Point mutations in a minibinder against cyclic pyranopterin monophosphate synthase

The target was bacterial cyclic pyranopterin monophosphate synthase: MSDDAGDSKFTLTHLTEGGHAHMVDVGEKAVTSRRAVARARVRMQPETFVKLAAGDTPKGDVLAAARIAGIQAAKKTSELIPLCHGIQLTRVEVSIVLDGGIAVIDATAEARDRTGVEMEAMVAASTAALTLYDMVKAIDRGMTFDVCLVQKSGGKSGDWRREGEP

The starting design was a 72-residue minibinder: QNLSFRPQDTEAGRLARLIRFLGLLVYVEQWAIQKIREDEKAGKGGKLSKKDLKTAIRMKKVVLKQIKKLLQ

Predicted complex (target, then binder):
Amino acid sequence: MSDDAGDSKFTLTHLTEGGHAHMVDVGEKAVTSRRAVARARVRMQPETFVKLAAGDTPKGDVLAAARIAGIQAAKKTSELIPLCHGIQLTRVEVSIVLDGGIAVIDATAEARDRTGVEMEAMVAASTAALTLYDMVKAIDRGMTFDVCLVQKSGGKSGDWRREGEP
Amino acid sequence: QNLSFRPQDTEAGRLARLIRFLGLLVYVEQWAIQKIREDEKAGKGGKLSKKDLKTAIRMKKVVLKQIKKLLQ
């Protein structure tokens, strides 16, 4: 908290005495291990998928670039998402699997913190998907993607997993 | 090649993905053949469709080799 003194971040529930945004006594919330997985699915034309799988795309190693972009974005989530608490991530992983005409992106975020890492995972998956789109759009401008949280663990609310997601 | 592999994948899961990709490759191959025929009938060059066909045929060979390795 105080180590973030230069950070303009705050939450609506944490404005207390003296205008000093003392985090709601987050000492009451234990620092615990936090994990979240988000998934993006990038849909494309069949011929685009074949080119992507073959490595026959105009901008080189698309999947590596998308993975790197997702990882970096997770680390910058508090800069992108208003009111999102800055979190020191202990692990970020982005994997991409090409399956049946769809690029399936799984982003995993982990930290030890008082808040969960759902947004970090969501930002990572979203940014990886955007990067894949950007690098492939010359051959398939019509690509779309969706992003959802798949699972999270840690914290007082307990574990959660999206029904029907492996 | 960009057919990714995860450490947690089972052999059955990898095989299923390869079979799904093989089905897609057959679809793209047939689509490209049809497009080439349509372009020739209309007097157009079918260069992009021919490239798609060549890529689909090449990838089909790659996928079949990978399936064979998993079945050994």

All structures were predicted, and each mutation's effect came from comparing predictions rather than from measurement.

The first variant changed arginine 20 to tyrosine in the binder's first helix, where Arg20 formed a salt bridge with target Asp99. Carrying this mutation, the design was predicted to bind far more weakly than the starting design, which remained the reference for comparison. The variant could not be placed on the target with confidence. Tyrosine has no positive charge to offer an aspartate, so the lost ion pair was the likely cause.

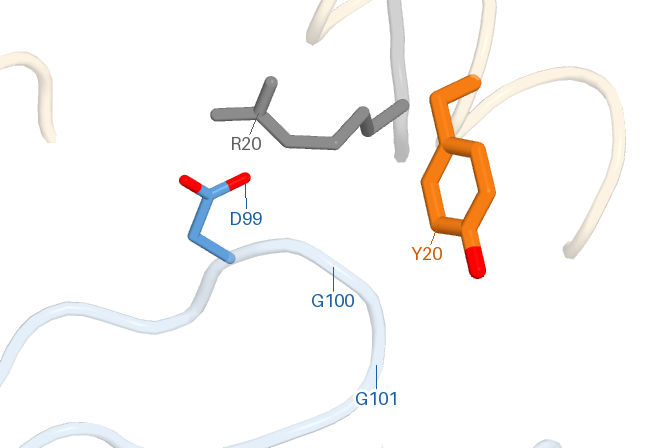
Arginine 20 to tyrosine, with the old side chain in gray, the new one in orange, and target Asp99, Gly100 and Gly101 in blue. Each close-up shows one of several predicted models, with close polar atoms joined by dashes; the text counts only contacts that most of the models share.

One helical turn away, binder Arg17 lay against target Val97 and Asp99. Binding was modelled for arginine 17 to glutamine, which hurt it badly. Again, no reliable complex emerged. Glutamine is shorter and neutral, which suggested that this acidic spot needed arginine's reach or charge even without a direct salt bridge.

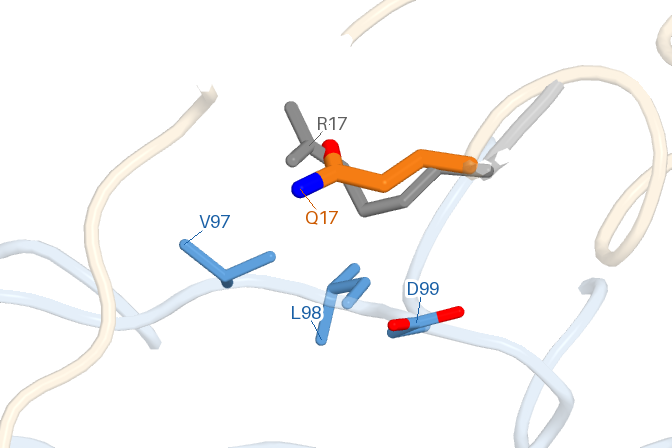
Arginine 17 to glutamine, overlaid on the reference pose, with target Val97, Leu98 and Asp99.

In the binder's N-terminal loop, Leu3 only grazed target Ala53. After leucine 3 to alanine, the binder was expected to hold the target much more loosely than the reference did. Its position on the target became uncertain, an effect that leucine's faint contact did not explain.

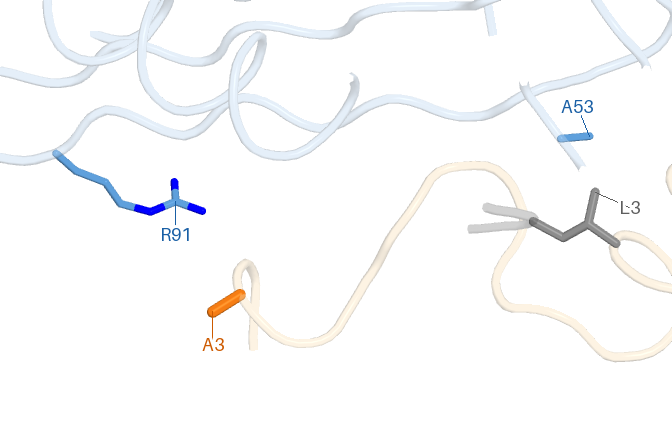
Leucine 3 to alanine, overlaid on the reference pose, with target Ala53 and Arg91.

Tryptophan 31 to arginine replaced a ring on the binder's first helix that rested against target Glu47. With arginine there, the design was predicted to be a far stronger binder, and it became the reference. Arg31 formed a salt bridge with the same glutamate. An exposed carboxylate gains little from a large, mostly nonpolar neighbor, so a flexible, oppositely charged partner probably suited it better.

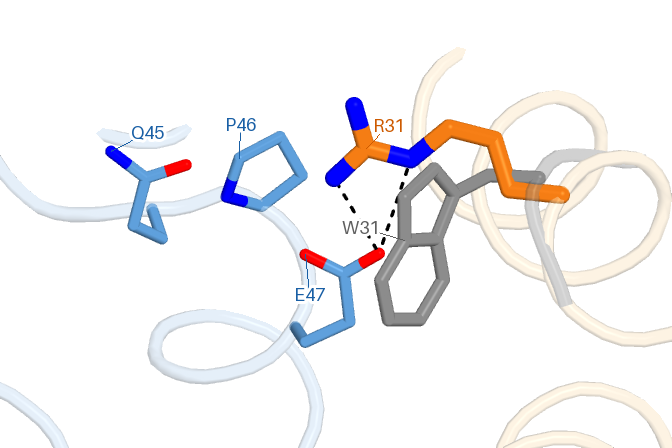
Tryptophan 31 to arginine, beside target Gln45, Pro46 and Glu47.

With Arg31 carried forward, the next mutation was phenylalanine 21 to glutamine, at a first-helix position that touched target Phe49, Val50 and Ala53. This weakened predicted binding and was dropped. Gln21 still met Phe49, and it also contacted target Asp99 and hydrogen bonded to the backbone of Leu98 and Gly100. These polar contacts apparently did not repay the loss of nonpolar packing against Val50 and Ala53.

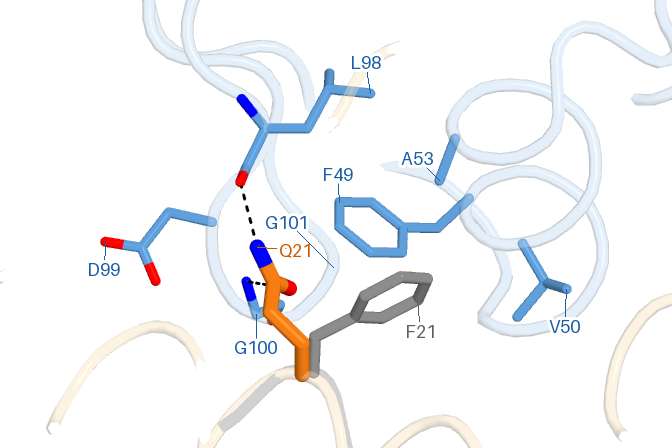
Phenylalanine 21 to glutamine, among target Phe49, Val50, Ala53, Leu98, Asp99 and Gly100.

On the binder's second helix, Met59 sat against target Ala53 and Ala54. After methionine 59 to arginine, the modelled grip on the target was far looser than the reference's. No dependable bound arrangement was found. Two alanines offer a small nonpolar surface, which probably accommodated methionine better than a bulky, charged group that needs water or a polar partner.

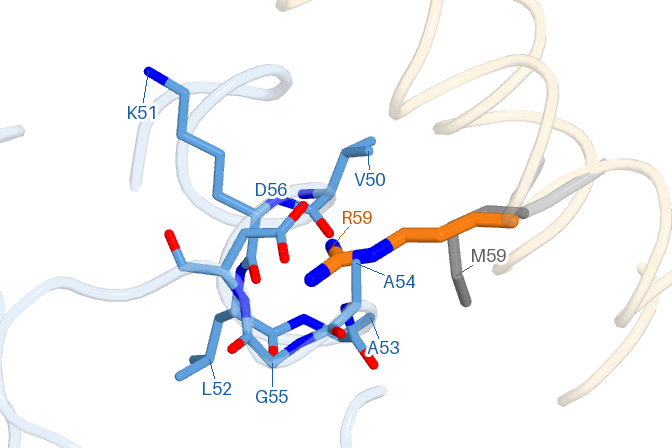
Methionine 59 to arginine, overlaid on the reference pose, along target residues Val50 through Asp56.

Arginine 6 to tryptophan altered a binder loop residue that touched target Val97 and formed a salt bridge with Asp106. Carrying tryptophan, the design was predicted to bind no differently from the reference, so Arg6 stayed. Trp6 spread over target Ser95, Val97, Val104 and Asp106. Elsewhere, binder Arg17 gained a salt bridge with target Asp99, while binder Phe21 lost contact with target Val50. The gains and losses may have balanced.

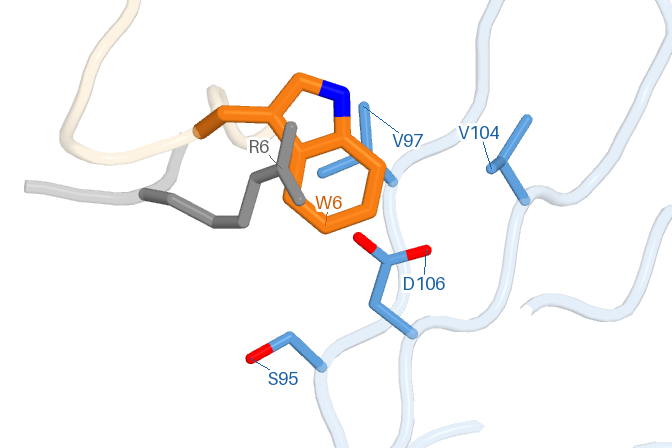
Arginine 6 to tryptophan, with target Ser95, Val97, Val104 and Asp106.

Val28, on the binder's first helix, nestled against target Pro46, Glu47 and Val50. Binding was computed for valine 28 to lysine, which damaged it severely. The variant had no convincing placement. Although Glu47 offered an opposite charge nearby, the site probably needed a compact nonpolar side chain to fit against the proline and valine.

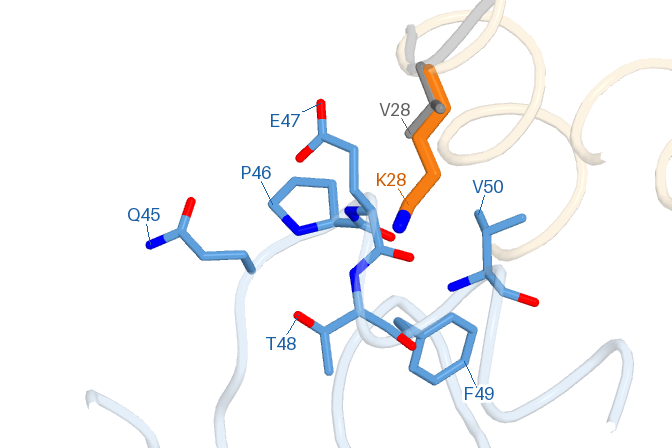
Valine 28 to lysine, overlaid on the reference pose, near target Pro46, Glu47 and Val50.

Arginine 6 to glutamine returned to the binder residue that met target Val97 and paired with Asp106. After this mutation, the binder was expected to hold on about as tightly as the reference, which was retained. Gln6 kept the Val97 contact without the salt bridge. Together with the tryptophan variant, this suggested that the ion pair with Asp106 contributed little.

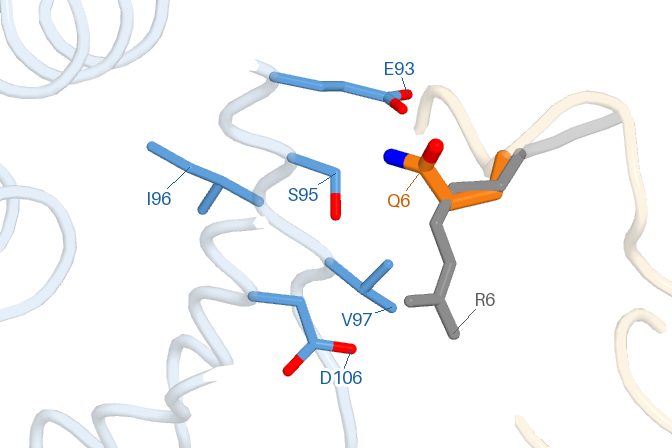
Arginine 6 to glutamine, near target Ser95, Val97 and Asp106.

Serine 4 to leucine changed a binder loop residue with no consistent target contact. With leucine, predicted binding was much the same as the reference's, and the mutation was not kept. Leu4 touched target Leu98, while binder Leu3 gained a contact with target Leu63 and a backbone hydrogen bond to Leu98. However, binder Asn2 and Phe21 lost their contacts with target Leu63 and Val50, respectively, and binder Arg6 came near the like charge of target Arg39. The binder seemed to have traded contacts without a net benefit.

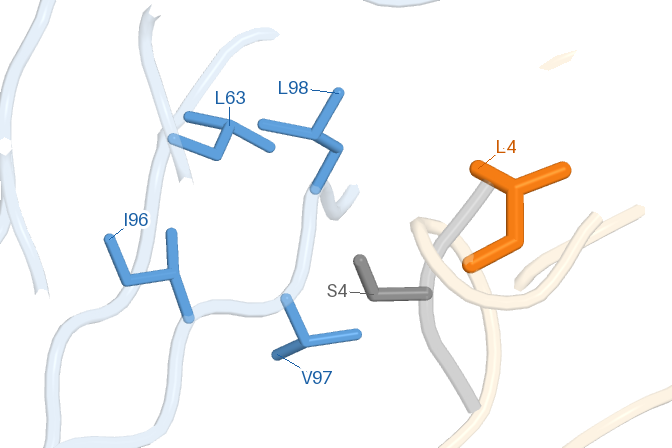
Serine 4 to leucine, with target Leu63, Ile96, Val97 and Leu98.

Valine 28 to arginine revisited the binder position facing target Pro46, Glu47 and Val50. When binding was modelled, this mutation hurt it greatly. As with lysine, no trustworthy complex resulted, which reinforced the inference that long, charged side chains fitted poorly here. Arginine had helped only one turn away, at position 31, so being close to Glu47 was evidently not enough.

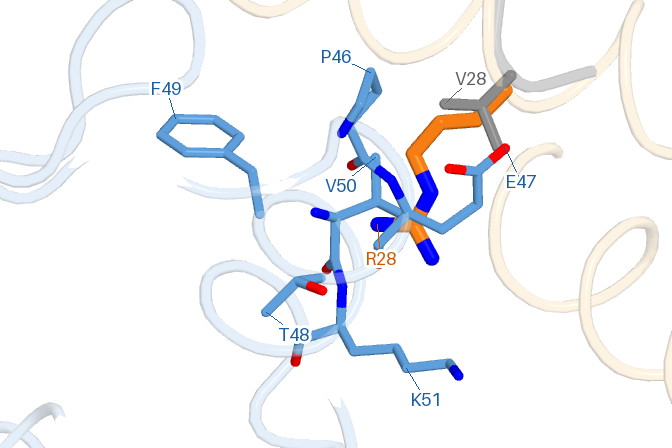
Valine 28 to arginine, overlaid on the reference pose, near target Pro46, Glu47, Val50 and Lys51.

Binder Leu24, also on the first helix, contacted target Pro46 and Phe49. After leucine 24 to tyrosine, the predicted hold was far looser than the reference's. Tyr24 kept both contacts and also reached target Gly100 and Gly101, so the contacts alone did not explain the decline. The larger, rigid ring may have crowded that loop or left its hydroxyl poorly solvated.

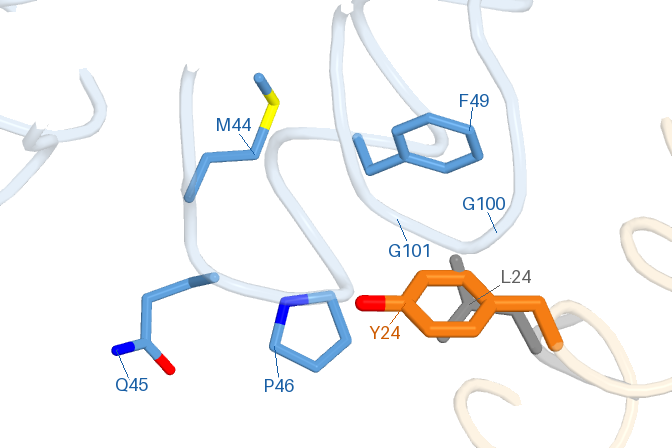
Leucine 24 to tyrosine, among target Pro46, Phe49, Gly100 and Gly101.

Asparagine 2 to lysine replaced a binder loop residue that hydrogen bonded to the backbone of target Leu52 and Ala53 and touched Ala53 and Leu63. Carrying lysine, the design was computed to bind about as well as the reference, and Asn2 stayed. Lys2 made no lasting target contact, and binder Arg6 came close to target Arg39. Although Asn2 looked well connected, its contacts appeared to be dispensable.

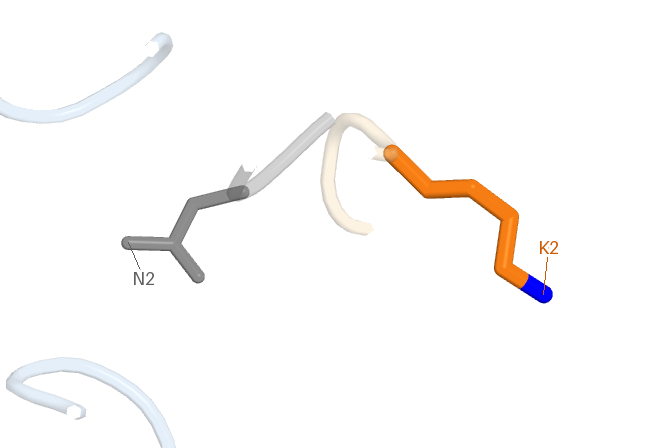
Asparagine 2 to lysine, with the old binder overlaid on the new pose and no target residue near enough to draw.

Back on the first helix, binder Leu25 leaned on target Val50. Binding was predicted for leucine 25 to tyrosine, which weakened it sharply. The variant's bound position could not be established with confidence. As at position 24, a leucine probably fitted the nonpolar surface better than a longer aromatic side chain with a polar tip.

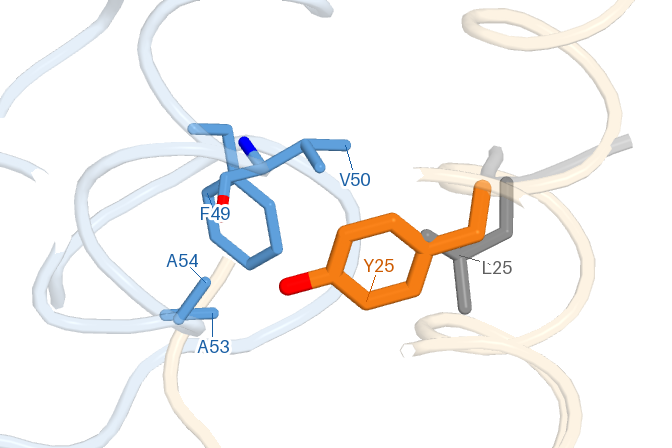
Leucine 25 to tyrosine, overlaid on the reference pose, with target Phe49, Val50, Ala53 and Ala54.

Glutamine 1 to methionine changed the binder's first residue, which lightly brushed target Ala53 and Ala54. Afterward, the binder was predicted to hold the target more tightly, and this variant became the reference. Met1 itself only skimmed Ala53. However, binder Leu3 gained a backbone-to-backbone hydrogen bond with target Leu98, and binder Arg17 also bonded to that residue's backbone, while binder Asn2 lost contact with target Leu63. The benefit was probably indirect, through a resettled loop. The Leu3 bond had also appeared with Leu4 without a net gain, so it could not be credited alone.

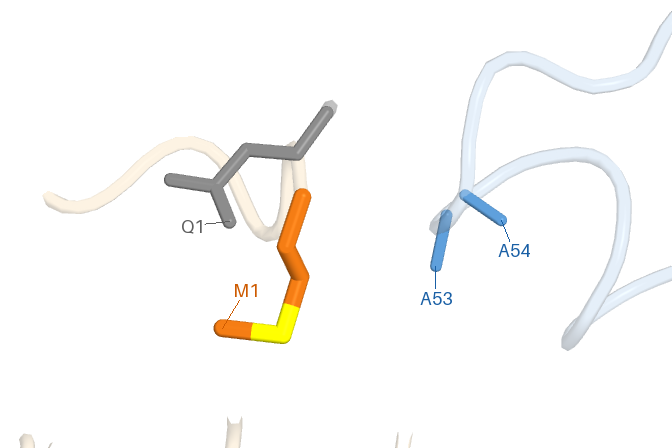
Glutamine 1 to methionine, beside target Ala53 and Ala54.

With Met1 and Arg31 in place, Thr55 on the binder's second helix hydrogen bonded to target Asp56. Binding was modelled for threonine 55 to valine, which neither helped nor hurt and was not adopted. Val55 made only glancing contact with target Val50, Ala54 and Asp56. Valine resembles threonine in shape but lacks its hydroxyl, so that hydrogen bond was probably worth little, perhaps because water could replace it.

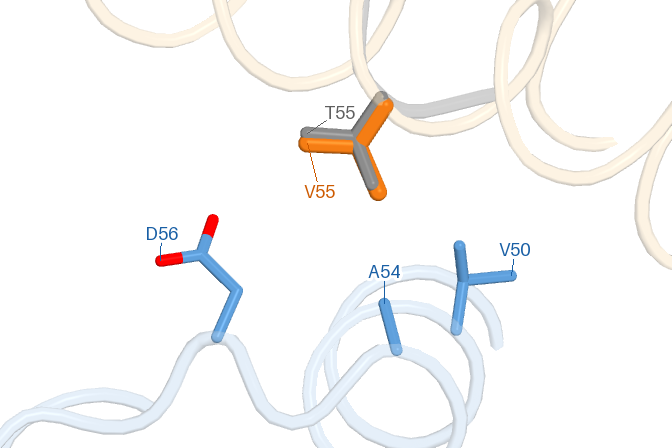
Threonine 55 to valine, with target Val50, Ala54 and Asp56.

Aspartate 52 to proline altered a residue on the binder's second helix that formed a salt bridge with target Lys51 while touching the similarly charged Glu47. Carrying proline, the design was predicted to be a much weaker binder than the reference. Pro52 had no stable target contact, and binder Arg17 lost its hydrogen bond to target Leu98. Proline removes the charge and can also distort a helix, and this variant could not separate those effects.

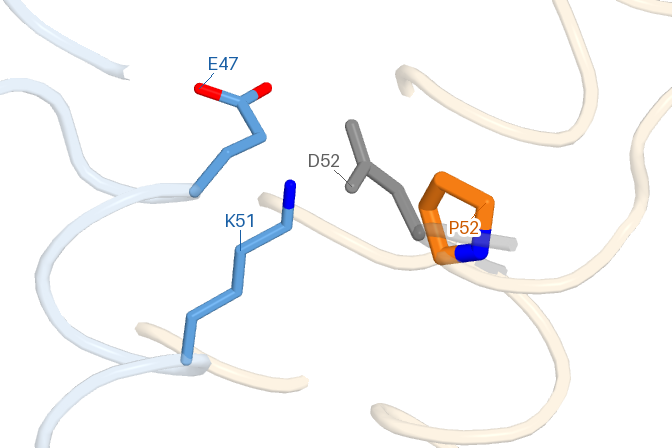
Aspartate 52 to proline, with target Glu47 and Lys51.

The best design combined tryptophan 31 to arginine with glutamine 1 to methionine. It had a confidently modelled interface and was predicted to bind far better than the starting design. Its sequence was: MNLSFRPQDTEAGRLARLIRFLGLLVYVEQRAIQKIREDEKAGKGGKLSKKDLKTAIRMKKVVLKQIKKLLQ

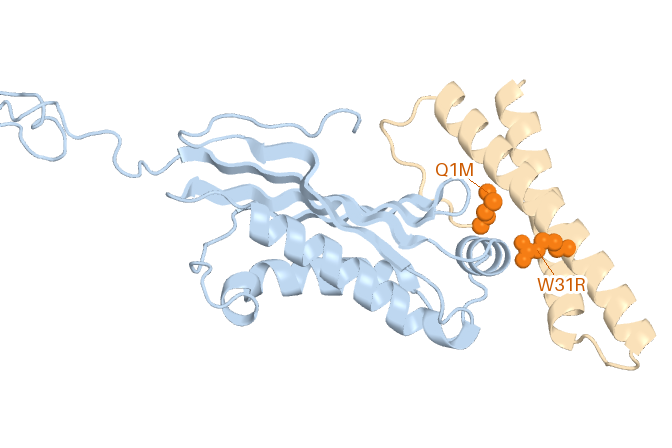
The final complex, with the target in pale blue, the binder in pale orange, and the side chains that differ from the start as orange spheres.

Overall, the predictions favored a binder whose first helix laid a closely fitted nonpolar face over target Pro46, Phe49, Val50 and Ala53. Binder Phe21, Leu24, Leu25 and Val28 supplied that face, with Met59 from the second helix beside target Ala54. The substitutions to avoid were glutamine at 21, tyrosine at 24 or 25, and long positive side chains at 28 or 59.

Around that patch, the predictions favored complementary charges: binder Arg17 and Arg20 near target Asp99, binder Arg31 opposite target Glu47, and aspartate rather than proline at binder position 52, facing target Lys51. In the N-terminal loop, they preferred methionine to glutamine at position 1 and leucine to alanine at position 3, with the loop hydrogen bonded to the target strand at Ile96 and Leu98. Binder positions 2, 4, 6 and 55 tolerated the substitutions tried, and extra contacts alone were no guarantee of stronger predicted binding.